The starting design is a 94-residue minibinder that sits along an exposed strand of its target, a cupin type-2 domain-containing protein from Clonostachys.

Target sequence: MAAPVSVPDVIASITSHWSPHLVATTNDHDVKVVKIDGAFIWHAHQNTDELFYLISGKLTMEMEEGAALGGARAETRKILMKPGDMFNVPKGVRHRPVAEDAVIMVIEKEDTVNTGDQVDSERTRVDKDAR

Starting design: DEEKEELRRLVSMLSDDDLKELAAKMAGRSSYSDIPKSVEIEFTLTIGGKKLEVLVEPKKDEDGEDYLKLDFKRRNPDKPSPDNYDLIETRKIR

The binder's first strand pairs with the target's backbone from Arg73 to Leu80, while its second helix rests against target Gly66, Ala67, Leu69, Ala74 and Arg77. From the second strand, binder Glu53 forms a salt bridge with target Lys78. All structures and binding effects described here come from computation, not measurement. Each round edits the template, meaning the best design so far.

Round 1 puts tyrosine in place of Glu42, and the predicted effect on binding is strongly detrimental. The glutamate shares backbone hydrogen bonds with target Lys78 and lies against it. With tyrosine, no reliable binding pose emerges, perhaps because the ring is too bulky for this spot.

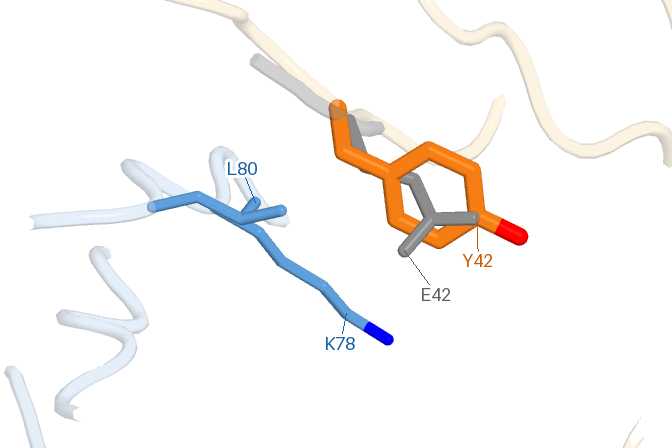
Tyrosine in place of Glu42 beside target Lys78 and Leu80, with the old side chain gray, the new one orange and target residues blue. Only one of the repeated predictions is pictured each time, with dashes for its possible hydrogen bonds; the text follows the consensus of the predictions, so the two can differ.

Round 2 tries aspartate in place of Glu40. Here's the takeaway: predicted binding improves. Both residues pair with the backbone of target Leu80 and touch that residue, so the contacts do not explain why the shorter acid does better. Asp40 enters the template.

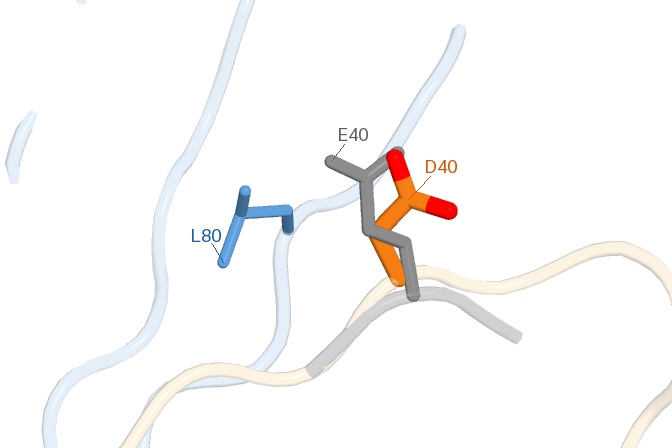
Aspartate in place of Glu40, next to target Leu80.

If serine is introduced in place of Thr44, as in round 3, the predicted verdict is impairment. Serine keeps the backbone pairing with target Glu75 and adds a hydrogen bond to its backbone, but gives up threonine's packing there. The missing methyl group may matter, as may threonine's greater preference for strands. Thr44 stays.

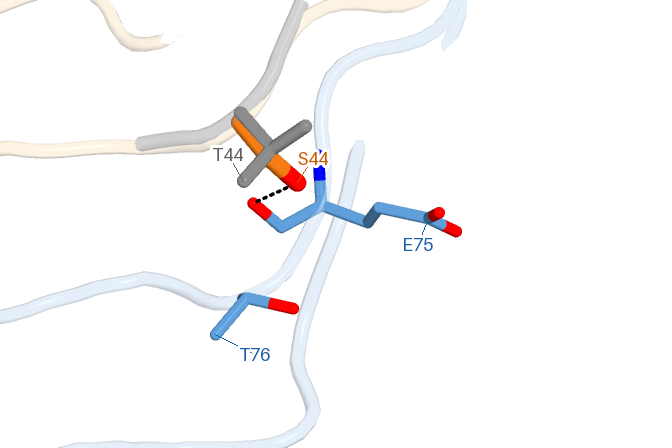
Serine in place of Thr44, with target Glu75 and Thr76.

Looking at round 4, valine in place of Ala27 and leucine in place of Ile47, the computed verdict is very unfavorable. Position 27 retains its backbone hydrogen bond to target Arg77, and position 47 still touches target Ala72. However, binder Met26 and Thr44 both lose their packing against target Glu75. The interface may have shifted, but neither edit can be singled out.

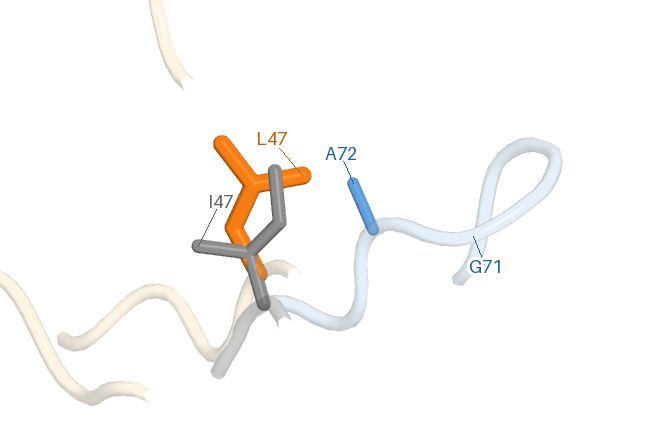
Leucine in place of Ile47, near target Gly71 and Ala72.

Round 5 combines arginine in place of Ser38 with serine in place of both Asp40 and Thr44. The modelled effect is highly detrimental. Arg38 gains a salt bridge to target Asp85 and Ser40 preserves the contacts with target Leu80, but Ser44 again stops packing against target Glu75, and binder Ala27 loses its hydrogen bond to target Arg77. Ser44 is a suspect after round 3, though it may not account for the whole drop.

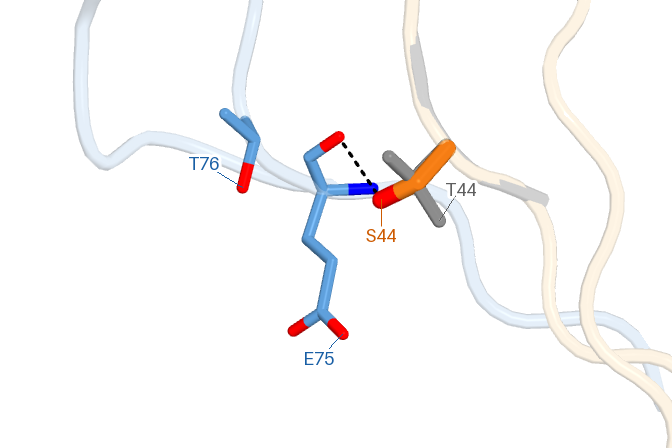
Serine in place of Thr44, shown with target Glu75 and Thr76.

Round 6 brings leucine in place of Met26 and glutamine in place of both Glu42 and Leu45. The takeaway is that predicted binding deteriorates sharply, and no dependable pose remains. In the template, Met26 spans target Gly66, Ala74, Glu75 and Arg77, a reach that branched leucine may not match. The glutamines also remove a charge beside target Lys78 and a hydrophobic side chain near target Ala74. Any of these could be responsible.

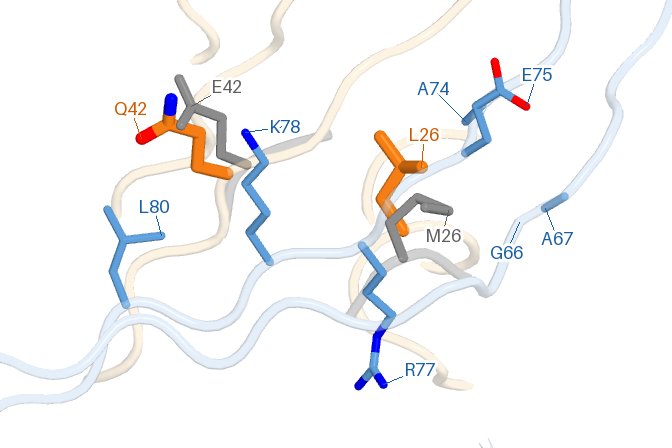
Leucine in place of Met26 and glutamine in place of Glu42, laid onto the earlier design's pose with target Gly66, Ala67, Ala74, Glu75, Arg77, Lys78 and Leu80.

With arginine in place of Leu22 in round 7, the expected verdict is severe impairment. The leucine nestles against target Leu69 and Ala74, whereas the variant has no trustworthy pose. A long, charged side chain probably fits poorly into this nonpolar patch.

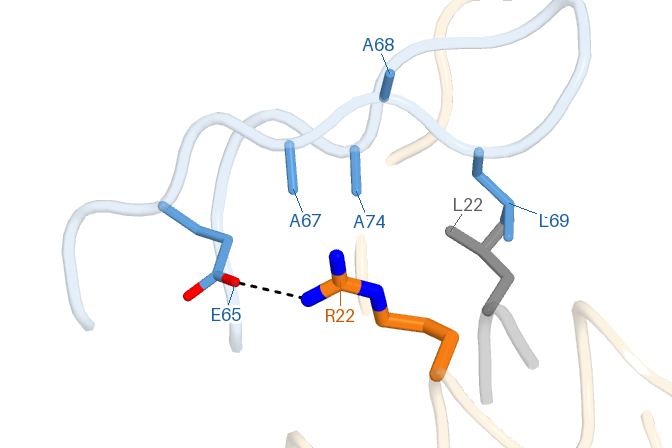
Arginine in place of Leu22, among target Glu65, Ala67, Ala68, Leu69 and Ala74.

Round 8 has proline in place of Val39, serine in place of Asp40 and alanine in place of Glu42. The predicted verdict is favorable. Where valine only grazes the target, proline rests on target Ile79, and its ring may steady the loop leading into the strand. Ser40 and Ala42 maintain backbone pairing and packing with target Leu80 and Lys78, respectively, although binder Ser38 loses its hydrogen bond to target Lys82. Position 42 evidently can do without an acid. The edits share the credit, and all three join the template.

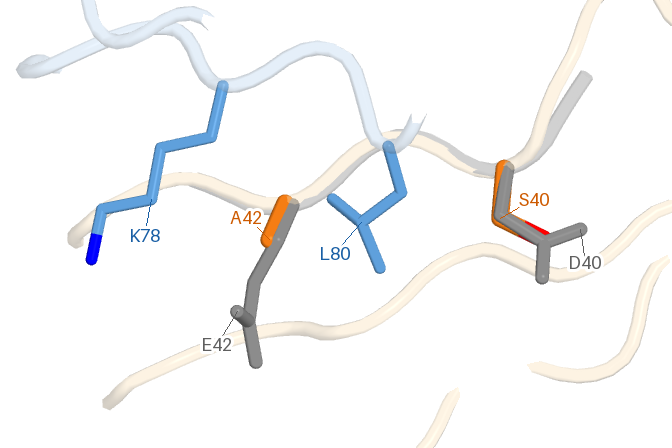
Alanine in place of Glu42 and serine in place of Asp40, with target Lys78 and Leu80.

In round 9, the effect of alanine in place of Lys25 on predicted binding is detrimental. Lysine lies against target Ala67, which alanine scarcely reaches. The hydrocarbon stem of the lysine probably supplies useful packing, and the template keeps it.

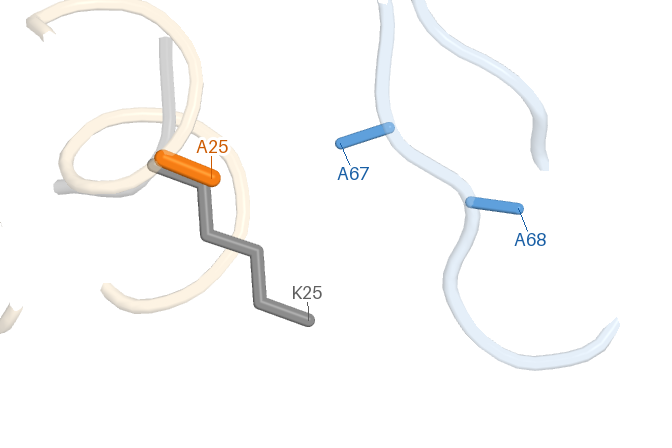
Alanine in place of Lys25, near target Ala67 and Ala68.

Round 10 introduces histidine in place of Lys25, isoleucine in place of Ala27 and methionine in place of Phe43. Here, modelled binding deteriorates greatly. His25 trades packing on target Ala67 for contact with Leu69 and hydrogen bonds to Glu65 and Arg77, while Met43 extends beyond target Ala74 to Glu65 and Arg77. Yet Ile27 loses steady contact, binder Asp18 and Leu22 leave target Leu69, and binder Met26 leaves target Gly66. The new contacts seem not to compensate for a helix that sits differently.

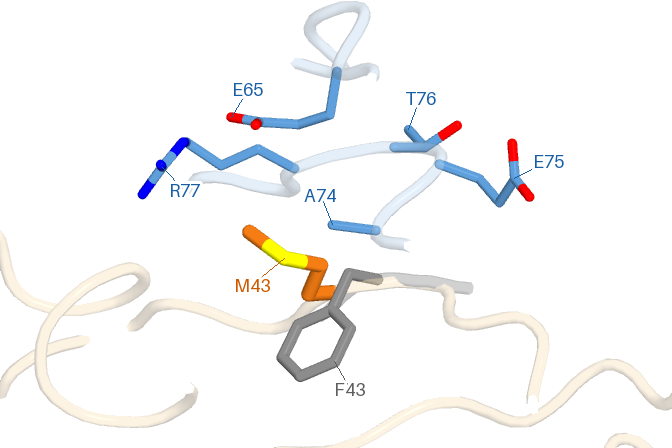
Methionine in place of Phe43, with target Glu65, Ala74, Glu75, Thr76 and Arg77.

If tyrosine goes in place of Ile41, as in round 11, the predicted result is major impairment. Either residue merely brushes target Lys78, Ile79 and Leu80, so the cost appears next door: binder Pro39 comes off Ile79, and Ser40 loses its pairing and packing with Leu80. The larger ring may pry this end of the strand away.

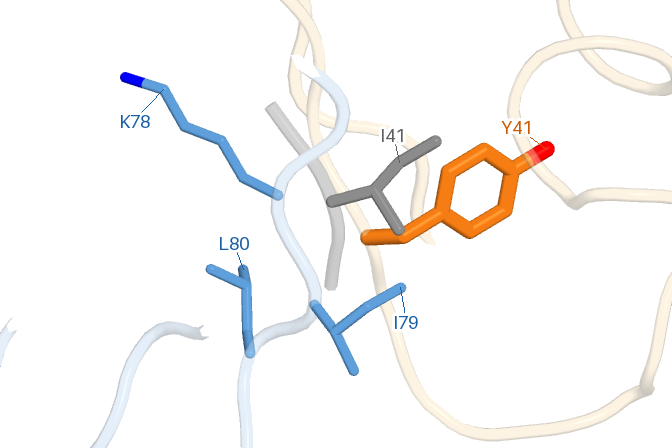
Tyrosine in place of Ile41, alongside target Lys78, Ile79 and Leu80.

Looking at round 12, arginine in place of both Ser38 and Lys51, the computed verdict is favorable. Ser38 has no steady contact in the template, but Arg38 lies against target Lys82 and Asp85, hydrogen-bonds to the backbone of Pro83 and forms a salt bridge with Asp85. Arg51 only skims target Glu75 and Thr76. Binder Thr44 also gains hydrogen bonds to Thr76, while Ala27 loses its bond to target Arg77. Arg38 looks the likelier contributor, although this round cannot separate the edits. Both are carried forward.

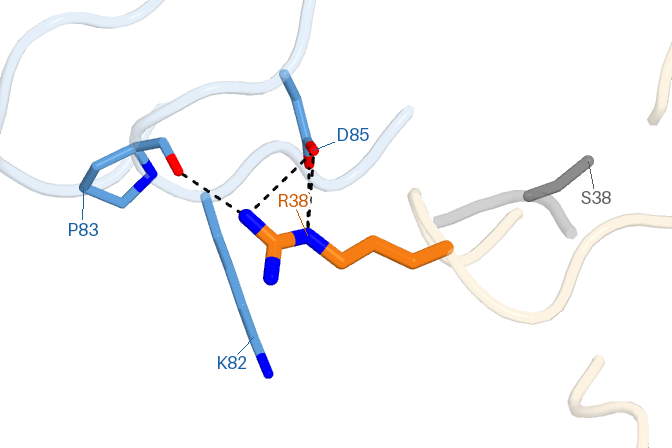
Arginine in place of Ser38, with target Lys82, Pro83 and Asp85.

Round 13 sets glutamate in place of Asp18 and lysine in place of Leu22. The predicted effect is strongly detrimental, leaving no credible pose. In the template, both positions touch target Leu69, and Leu22 also meets target Ala67. As in round 7, a positive charge at position 22 may spoil nonpolar packing, though Glu18 could contribute too.

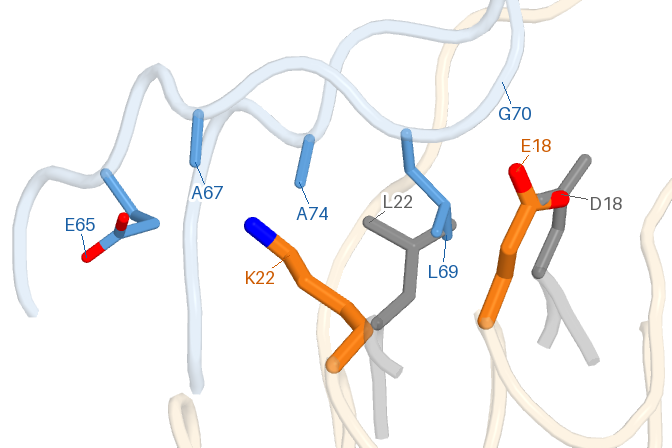
Lysine in place of Leu22 and glutamate in place of Asp18, with target Glu65, Ala67, Leu69, Gly70 and Ala74.

Round 14 uses glutamate in place of Pro39, serine in place of Thr46 and glycine in place of the binder's Pro77. The takeaway is a steep decline in expected binding. Glu39 gives up proline's packing on target Ile79 and Asp85, possibly repelled by the aspartate. Ser46 stays paired with target Arg73 and adds a hydrogen bond to target Glu75, while binder position 77 has no steady contact in either form. Binder Met26 also loses its hydrogen bond to target Arg77. The blame cannot be assigned to one edit.

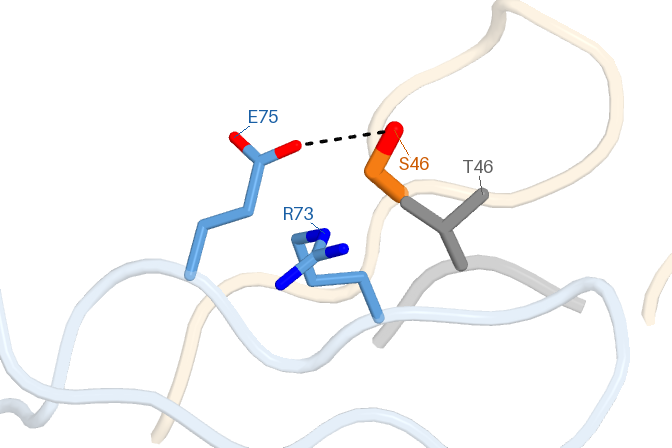
Serine in place of Thr46, next to target Arg73 and Glu75.

If methionine is introduced in place of Arg38, in round 15, the modelled verdict is impairment. Methionine is long but uncharged, and it holds none of arginine's contacts with target Lys82, Pro83 and Asp85. Binder Pro39 loses its packing as well. This lone edit suggests that arginine's charged, hydrogen-bonding tip helps anchor the loop, and Arg38 stays.

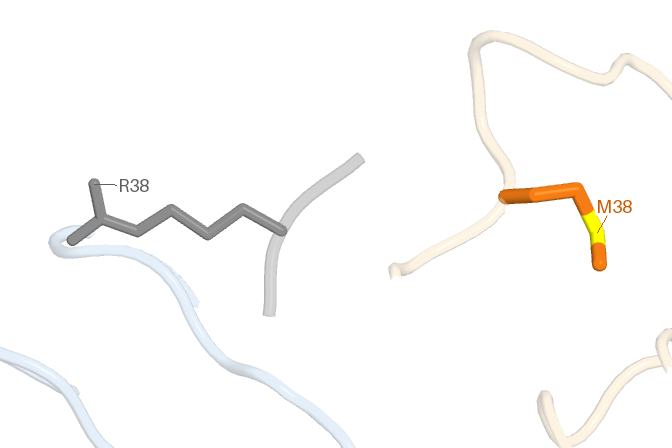
Methionine in place of Arg38, with the old binder laid onto the new pose and no target residue close enough to draw.

Looking at alanine in place of Glu53 in round 16, the predicted verdict is very unfavorable. The salt bridge and packing with target Lys78 disappear. Farther away, binder Arg38 loses its hydrogen bond to target Pro83, and Thr44 its pairing with target Thr76. The charge pair thus appears to help position the wider interface.

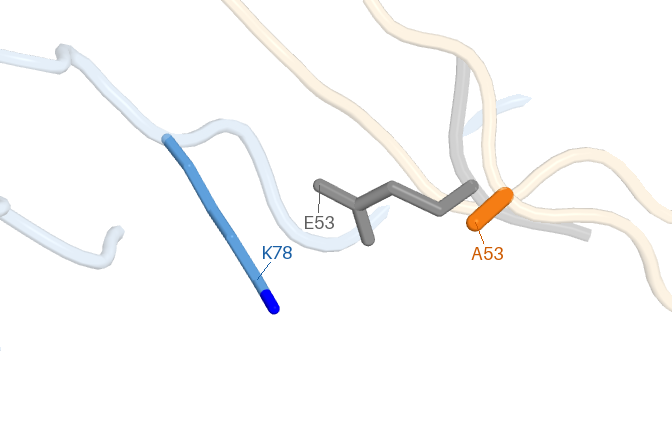
Alanine in place of Glu53, beside target Lys78.

The best design overall is the template from round 12, which differs from the start by Arg38, Pro39, Ser40, Ala42 and Arg51. It is predicted to bind far better than the starting design, and its modelled interface is a confident one.

Final design: DEEKEELRRLVSMLSDDDLKELAAKMAGRSSYSDIPKRPSIAFTLTIGGKRLEVLVEPKKDEDGEDYLKLDFKRRNPDKPSPDNYDLIETRKIR

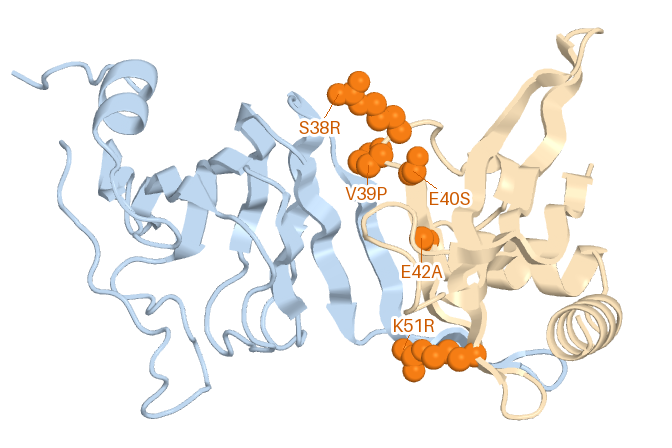
The whole final complex, with the target pale blue, the binder pale orange and the side chains that differ from the start as orange spheres.

For this target, the predictions favor a binder strand whose positions 40, 42, 44 and 46 pair with the target's backbone from Leu80 to Arg73. Small side chains serve at 40 and 42, isoleucine at 41 and threonine at 44. On the helix, they favor hydrophobic Leu22 against target Ala67 and Leu69, with the long stem of Lys25 on Ala67. Met26 and Pro39 supply further packing, though neither is tested alone. Charge is favored where it meets a partner: Glu53 with target Lys78, and Arg38 with target Asp85.

The predictions discourage tyrosine at 41 or 42, a positive charge at 22, serine at 44, alanine at 25 and the loss of either salt bridge. They also caution against gaining hydrogen bonds at the expense of existing packing.